A histidine in a surface loop of RelE, the toxin of a bacterial addiction module, sat in the middle of the site studied here, offering both a flat ring and polar nitrogens to a binder. The binder was a 118-residue nanobody (VHH). All structures and binding outcomes below came from prediction, and none was measured.

Target sequence: MSLKLFRTKIFLKEYQKLSMNDQHYAKYVAYVTALLTNQPLPPEALDHPLKGNFQNYKEFHISGDLLVIYTIEENYLKLIRIGTHAQLFE

Starting nanobody: QVQLVESGGGLVQAGGSLRLSCVVSGSIFNVIYTGWYRQAPGKQRELVAAIYSDGRAVYVDSVKGRFTISKDNAKKTVYLQMNSLKPEDTADYFCNLRRSGGRGGNVWGQGTQVTVSS

Structure prediction before any mutation:
């Protein structure tokens, strides 16, 4: 029923650099858990697919700037990247 | 380069209405969504509503039935119609635009203040 978790090496490095406050950390835990258990994310996560070079990935938002890029394949939730939009795309 | 300019904020009595506008200067190509966030003093910025490029709207529970987000692609403008305003809606309202990929893919406006008096 639930997916297995995989985190990329890049995700792990980016995650170590973050300093989430408790409210952001609670959202991170809740959203990852929902994805692992095939539950929908709440509207404020603005979960959506990416396009172009990222067309096999989705992103959700922990905050207006902080986001997670992920994909689901072969019974895995794969966490690919985490950071602000500037850190990930600029 | 994309810029967002909000307008329409102000002082209004409880039960009243305001319409916020967010004018987008620059290309709206590859826009995923445009939305409104708000931030009350001492609180974190929270989503209010967003509208995707295909027209689908998303609302947080506290504003459903009272607020309506819409867009006019010809004018490059996103609107937030706020009805039945409550003092709890008092905040700075920020327009936000998300595009896929690349530089300038997450853009914020400067904000417009909404104050709802009892």
């Amino acid at each position: 029923m639930s997916l297995k978790l995989f985190r990329t090496k890049i995700f792990l490095k980016e995650y170590q650099k973050l300093s989430m406050n408790d409210q952001h950390y609670a959202k991170y835990v809740a959203y990852v858990t929902a994805l692992l258990t095939n539950q929908p994310l709440p509207p404020e996560a603005l979960d959506h697919p990416l396009k172009g070079n990222f067309q096999n990935y989705k992103e959700f938002h922990i905050s207006g700037d902080l986001l997670v890029i992920y994909t689901i394949e072969e019974n895995y939730l794969k966490l690919i990247r985490i950071g602000t939009h500037a850190q990930l795309f600029e | 380069q994309v810029q967002l300019v909000e307008s329409g904020g102000g002082l209004v009595q409880a039960g009243g209405s305001l319409r916020l506008s967010c004018v987008v200067s620059g290309s709206i190509f590859n826009v995923i969504y445009t939305g409104w966030y708000r931030q009350a003093p001492g609180k974190q910025r929270e989503l209010v509503a967003a509208i995707y490029s295909d027209g689908r709207a998303v609302y947080v529970d506290s504003v459903k039935g009272r607020f309506t987000i819409s867009k006019d692609n010809a004018k490059k403008t996103v609107y937030l119609q706020m009805n039945s305003l409550k003092p709890e809606d008092t905040a700075d309202y920020f327009c936000n635009l998300r595009r896929s990929g690349g530089r300038g893919g997450n853009v914020w406006g400067q904000g417009t203040q909404v104050t709802v008096s009892s």

Residues are numbered sequentially along each chain, not by an antibody scheme. That histidine, the target's His48, lay against the nanobody's Ile32 and Tyr33 in CDR1. Framework and CDR2 residues covered the target's Pro43, Glu44 and Leu46, while CDR3 and the framework Trp108 reached its Glu59, Gly64, Asp65, His85 and Glu90. Each round changed one nanobody residue and was compared with the parent sequence, the best design up to that point.

The first round changed Gly105 to Arg in CDR3, and predicted binding was greatly reduced. The glycine had only grazed the target's His85 and Glu90. With arginine the complex could not be modelled reliably, so whether bulk, charge or lost loop flexibility was responsible remained unclear.

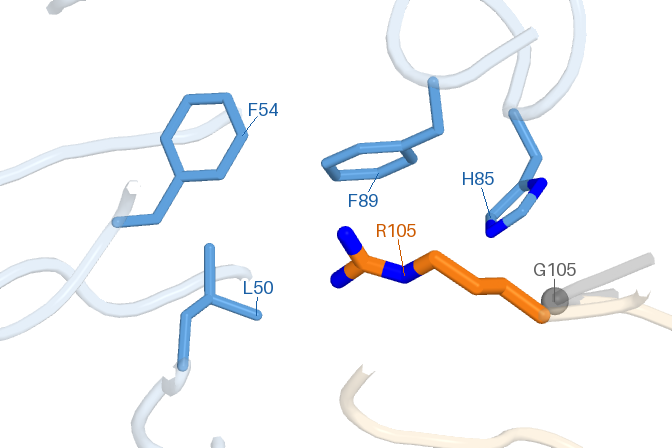
Gly105 to Arg near the target's Leu50, Phe54, His85 and Phe89, with the old side chain gray, the new one orange and target residues blue. The close-ups each come from a single predicted structure, whose polar contacts are dashed; the text goes by what most predictions agree on, which may be fewer bonds.

Changing Ile32 to Leu in CDR1 was expected to hurt binding. Isoleucine had rested against the target's His48, whereas the leucine variant gave no trustworthy bound structure. The two side chains are equal in size and similarly hydrophobic, which suggested that shape mattered here.

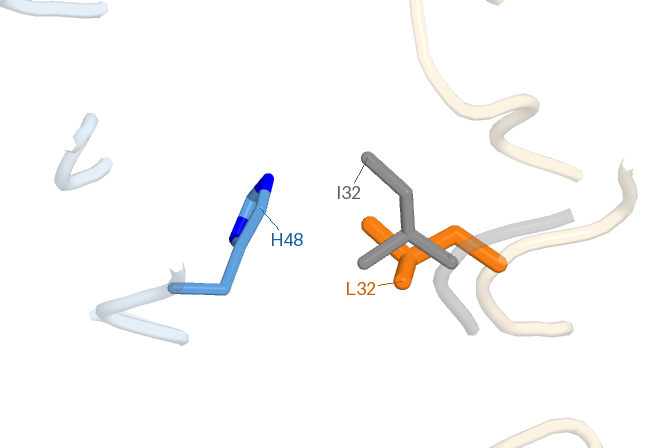
Ile32 to Leu beside the target's His48.

Ile32 to Asn, at the same position, was predicted to be very harmful. A small polar amide replaced the hydrocarbon that had met the target's His48, and again no dependable binding arrangement emerged. Losing nonpolar surface may have added to the cost of losing isoleucine's shape.

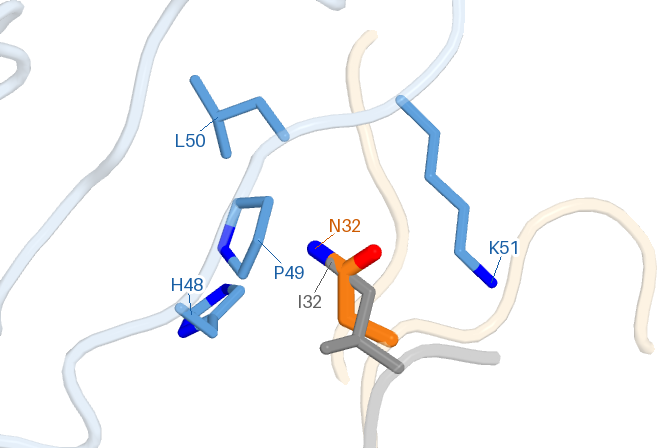
Ile32 to Asn with the target's His48, Pro49, Leu50 and Lys51.

With Ser100 to Tyr in CDR3, predicted binding improved. Serine had hardly reached the target's Lys51. Tyrosine lay against both Leu50 and Lys51 and hydrogen-bonded to the backbone of Pro49. A ring with a polar tip plausibly suited this loop, which offers hydrocarbon side-chain surface beside available backbone groups. Although the nanobody's Gly104 lost its backbone hydrogen bond to the target's Glu90, Tyr100 entered the parent sequence.

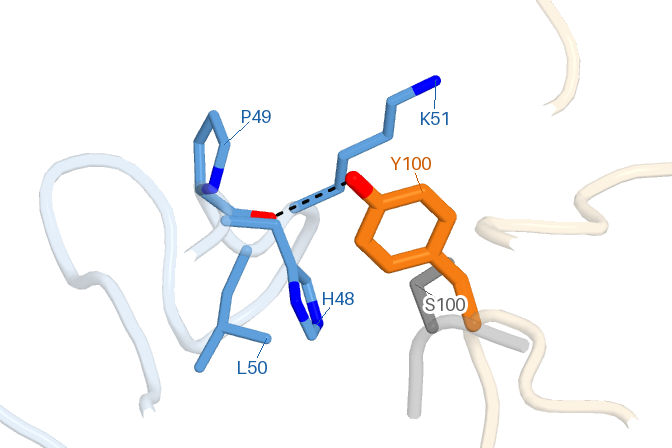
Ser100 to Tyr with the target's His48, Pro49, Leu50 and Lys51.

In CDR2, Tyr52 to Trp was predicted to be helpful. Tyrosine had contacted the target's Leu46, and the larger indole spanned both Leu46 and His48. The nanobody's Ala50 and Val58 also settled against Leu46, so the gain probably reflected fuller enclosure of that leucine together with the new histidine contact. Trp52 was carried forward.

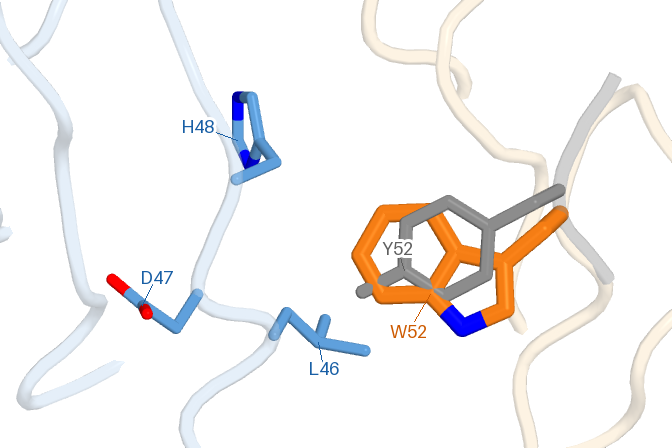
Tyr52 to Trp with the target's Leu46, Asp47 and His48.

The next round changed Trp52 to Thr, which sharply reduced predicted binding. Threonine kept no consistent contact where tryptophan had covered the target's Leu46 and His48. The nanobody's Ala50 also left Leu46, and its framework Gln44 lost a hydrogen bond to the target's Asn21. Taken with the tyrosine result, this suggested that position 52 needed a large side chain to reach the target.

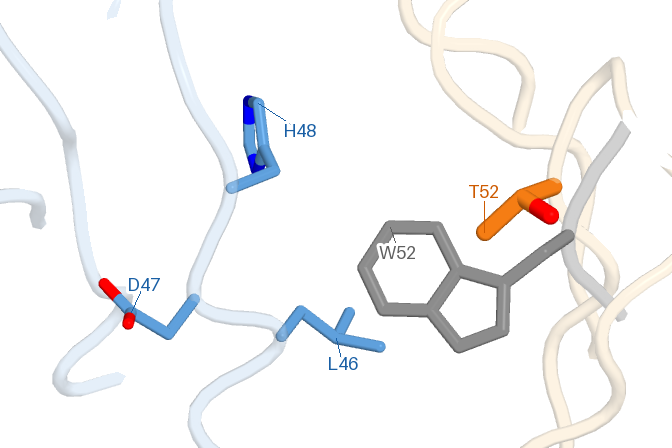
Trp52 to Thr with the target's Leu46, Asp47 and His48.

Back in CDR1, Ile32 to Lys was expected to hurt. Lysine kept the contact with the target's His48, added a hydrogen bond to it and formed a salt bridge with Glu59. CDR3 gained hydrogen bonds to the target's Gly64 and His85. However, the nanobody's Gln44 lost its bonds to the target's Asn21 and His24, and Ala50 came away from Leu46. The new polar contacts apparently did not repay those losses or the cost of taking a charge out of water.

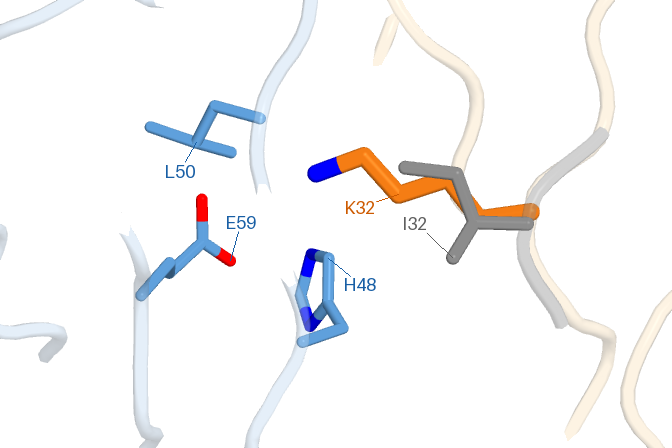
Ile32 to Lys with the target's His48, Leu50 and Glu59.

Predicted binding was essentially unchanged by Arg98 to Leu in CDR3. Arginine had formed a salt bridge with the target's Glu59, and had both hydrogen-bonded to His85 and leaned against it. Leucine kept only the nonpolar contact with His85, while the nanobody's Gly104 and Asn106 gained hydrogen bonds to the target's Glu90 and the Gly64 backbone, respectively. The salt bridge therefore seemed dispensable in this setting, though the parent sequence retained arginine.

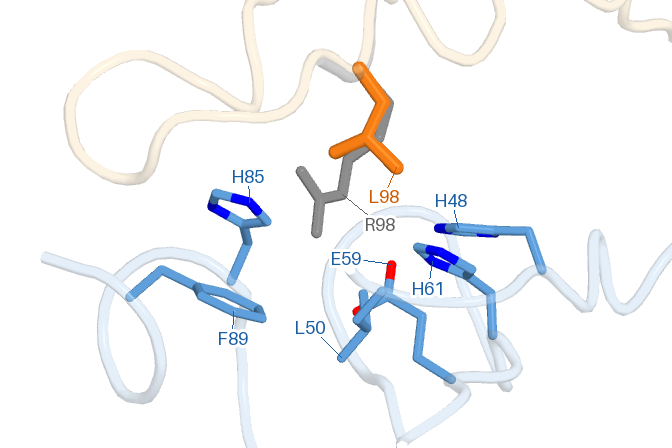
Arg98 to Leu with the target's His48, Leu50, Glu59, His61, His85 and Phe89.

Changing Tyr100 to Arg was predicted to be harmful. Arginine preserved the hydrogen bond to the backbone of the target's Pro49 and still touched Lys51, but it gave up Leu50 and brought a positive charge close to that lysine. Repulsion and lost hydrophobic contact could both have contributed.

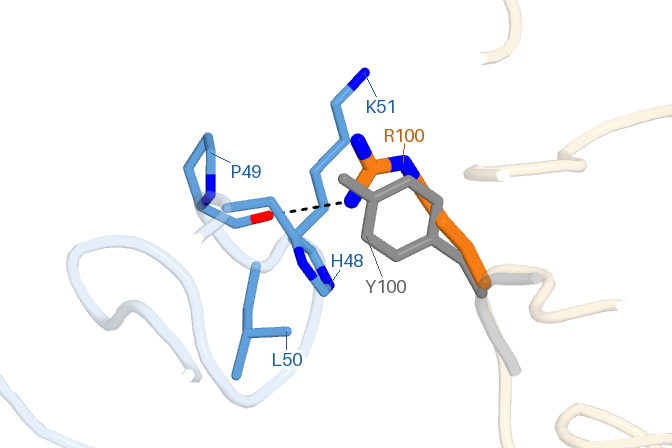
Tyr100 to Arg with the target's His48, Pro49, Leu50 and Lys51.

Tyr33 to Phe, in CDR1, improved predicted binding. Tyrosine had touched the target's Leu46 and hydrogen-bonded to His61. Phenylalanine, which lacks the hydroxyl, kept Leu46 and made a nonpolar contact with His61. The hydroxyl's bond may have been worth less than the water interactions it replaced. The nanobody's Asn106 lost a hydrogen bond to the target's Asp65, but Phe33 joined the parent sequence.

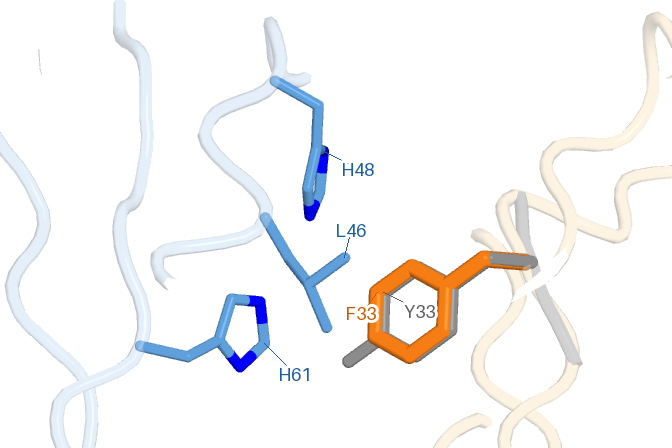
Tyr33 to Phe with the target's Leu46, His48 and His61.

Asn106 to Leu, in CDR3, was expected to help. By this stage the asparagine lay against the target's His85 without hydrogen-bonding to the target, and leucine made the same contact with a nonpolar side chain that was probably easier to bury. The nanobody's Phe33 gained contact with His48, Arg98 hydrogen-bonded to His85, and Trp108 pressed against Asp65, although Gln44 lost its bond to the target's Asn21. Leu106 was kept.

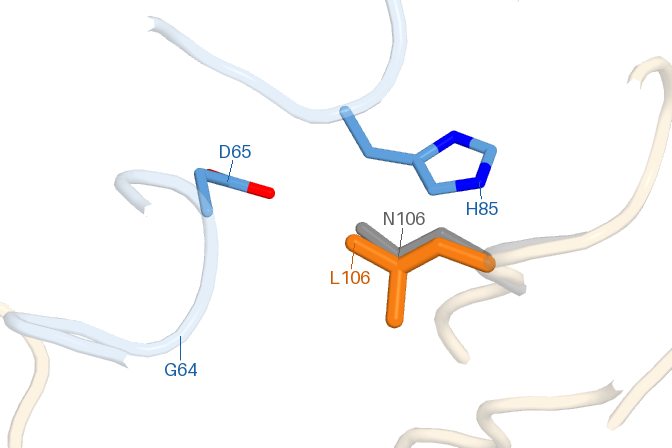
Asn106 to Leu with the target's Gly64, Asp65 and His85.

A large reduction in predicted binding followed Arg98 to Asn. Asparagine lost arginine's interactions with the target's Glu59 and His85 and only brushed His61, while the nanobody's Phe33 slipped off His48. Leucine had been tolerated here without any charge, albeit in an earlier parent sequence, so the likelier problem was the missing contact with His85.

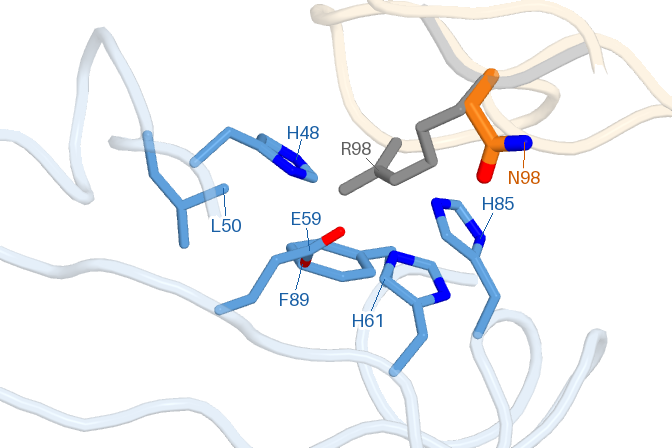
Arg98 to Asn with the target's His48, Leu50, Glu59, His61, His85 and Phe89.

At the base of CDR3, Asn96 to Thr was predicted to be harmful. Asparagine had only skimmed the target's Gly64, and threonine made no lasting contact. The nanobody's Trp108 lost both its hydrogen bond and its close fit to the target's Asp65, even as Leu106 reached Asp65 and Gln44 bonded to the target's Asn21 and His24. Asn96 may have acted indirectly, by helping to position Trp108.

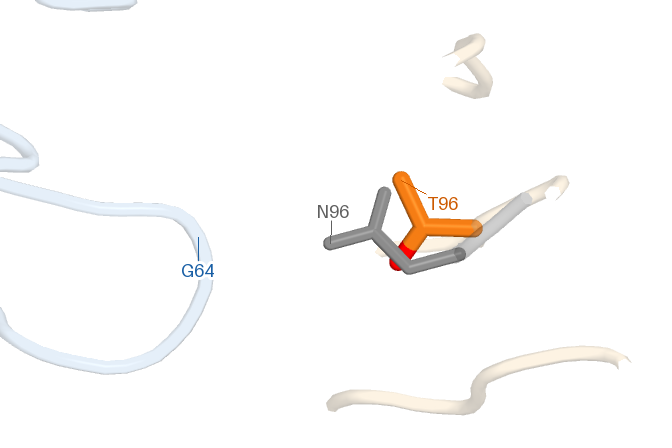
Asn96 to Thr beside the target's Gly64.

Ile32 to Leu was then tried in the updated parent sequence, and predicted binding was reduced. This time leucine was modelled against the target's His48, as isoleucine had been, but the neighboring Phe33 lost its own contact with that ring. The nanobody's Arg103 gained contact with the target's Glu90. All the variants at position 32 were consistent with isoleucine's branched, nonpolar shape fitting best beside His48.

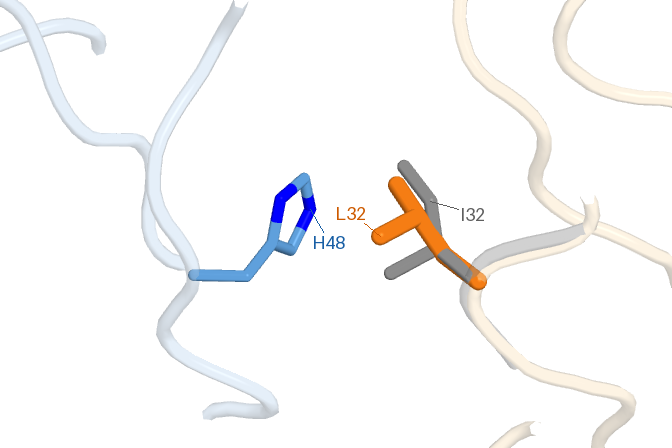
Ile32 to Leu in the updated parent sequence, beside the target's His48.

In CDR2, Ala50 to Ser was expected to hurt binding. Serine still touched the target's Leu46, as alanine had, but the nanobody's Leu47 lost contact with that residue and Phe33 lost His48, while Gln44 gained a hydrogen bond to the target's His24. A hydroxyl probably sat poorly in the hydrophobic cluster around Leu46.

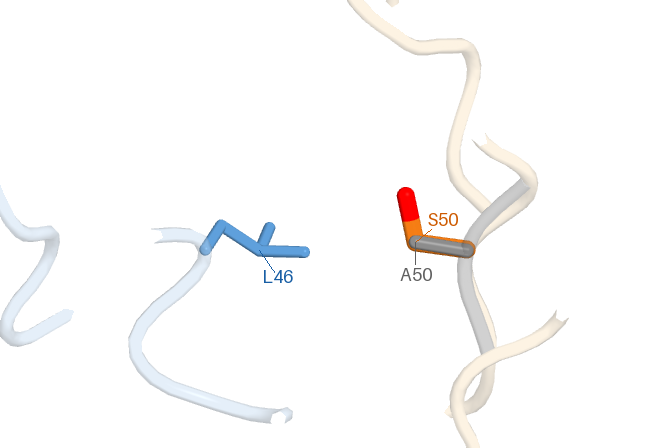
Ala50 to Ser beside the target's Leu46.

Changing Gly105 to Asp reduced predicted binding. Glycine had scarcely met the target's His85, whereas aspartate lay against it and hydrogen-bonded to it. The nanobody's Arg98 lost its own bond to His85, and Gln44 gained bonds to the target's Asn21 and His24. These contacts did not clearly explain the result. Since side chains of either charge had fared worse than glycine, the loop may have needed its small size or flexibility.

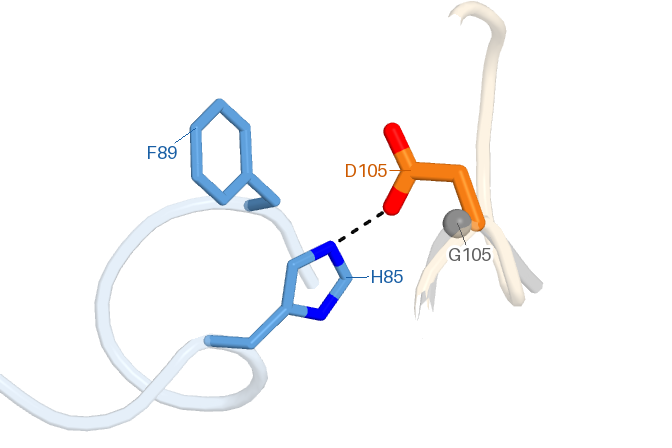
Gly105 to Asp with the target's His85 and Phe89.

The best design overall combined Tyr33 to Phe, Tyr52 to Trp, Ser100 to Tyr and Asn106 to Leu. Its predicted binding was greatly improved over the starting nanobody, and its interface was modelled with confidence.

Final nanobody: QVQLVESGGGLVQAGGSLRLSCVVSGSIFNVIFTGWYRQAPGKQRELVAAIWSDGRAVYVDSVKGRFTISKDNAKKTVYLQMNSLKPEDTADYFCNLRRYGGRGGLVWGQGTQVTVSS

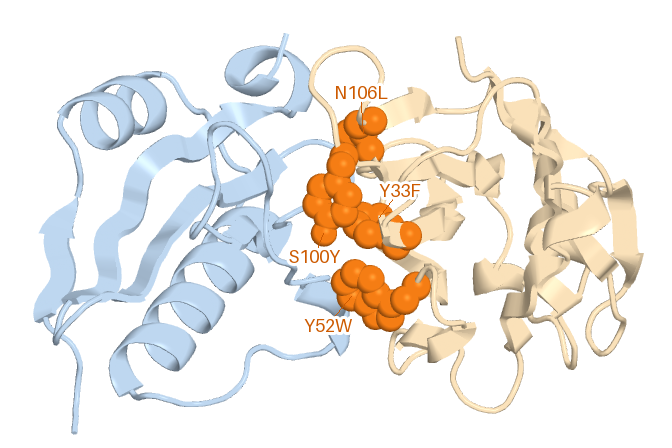
The whole final complex, with the target pale blue, the nanobody pale orange and the side chains that differ from the start shown as orange spheres.

On this target, the predictions favored close, largely nonpolar coverage of the loop from Leu46 to Lys51. The nanobody supplied it with isoleucine at 32, phenylalanine at 33, alanine at 50 and tryptophan at 52, backed by Leu47 and Val58, all gathered around the target's Leu46 and His48. Tyrosine at 100 extended that coverage to Leu50 and Lys51 while bonding to the Pro49 backbone. At the target's His85, the models favored leucine at 106 and a side chain at 98 able to lie against the ring, either arginine or, in an earlier parent sequence, leucine. The framework Tyr37 and Trp108 covered the target's Gly64, with Trp108 also holding Asp65, and Asn96 and Gly105 were best left alone.

The predictions disfavored small polar residues at nanobody positions 50, 52 and 98, every tested replacement for Ile32, a positive charge beside the target's Lys51, and either charge at position 105. New hydrogen bonds and salt bridges were a poor guide to predicted binding, which improved where aromatic or nonpolar side chains fitted against the target's leucines and histidines.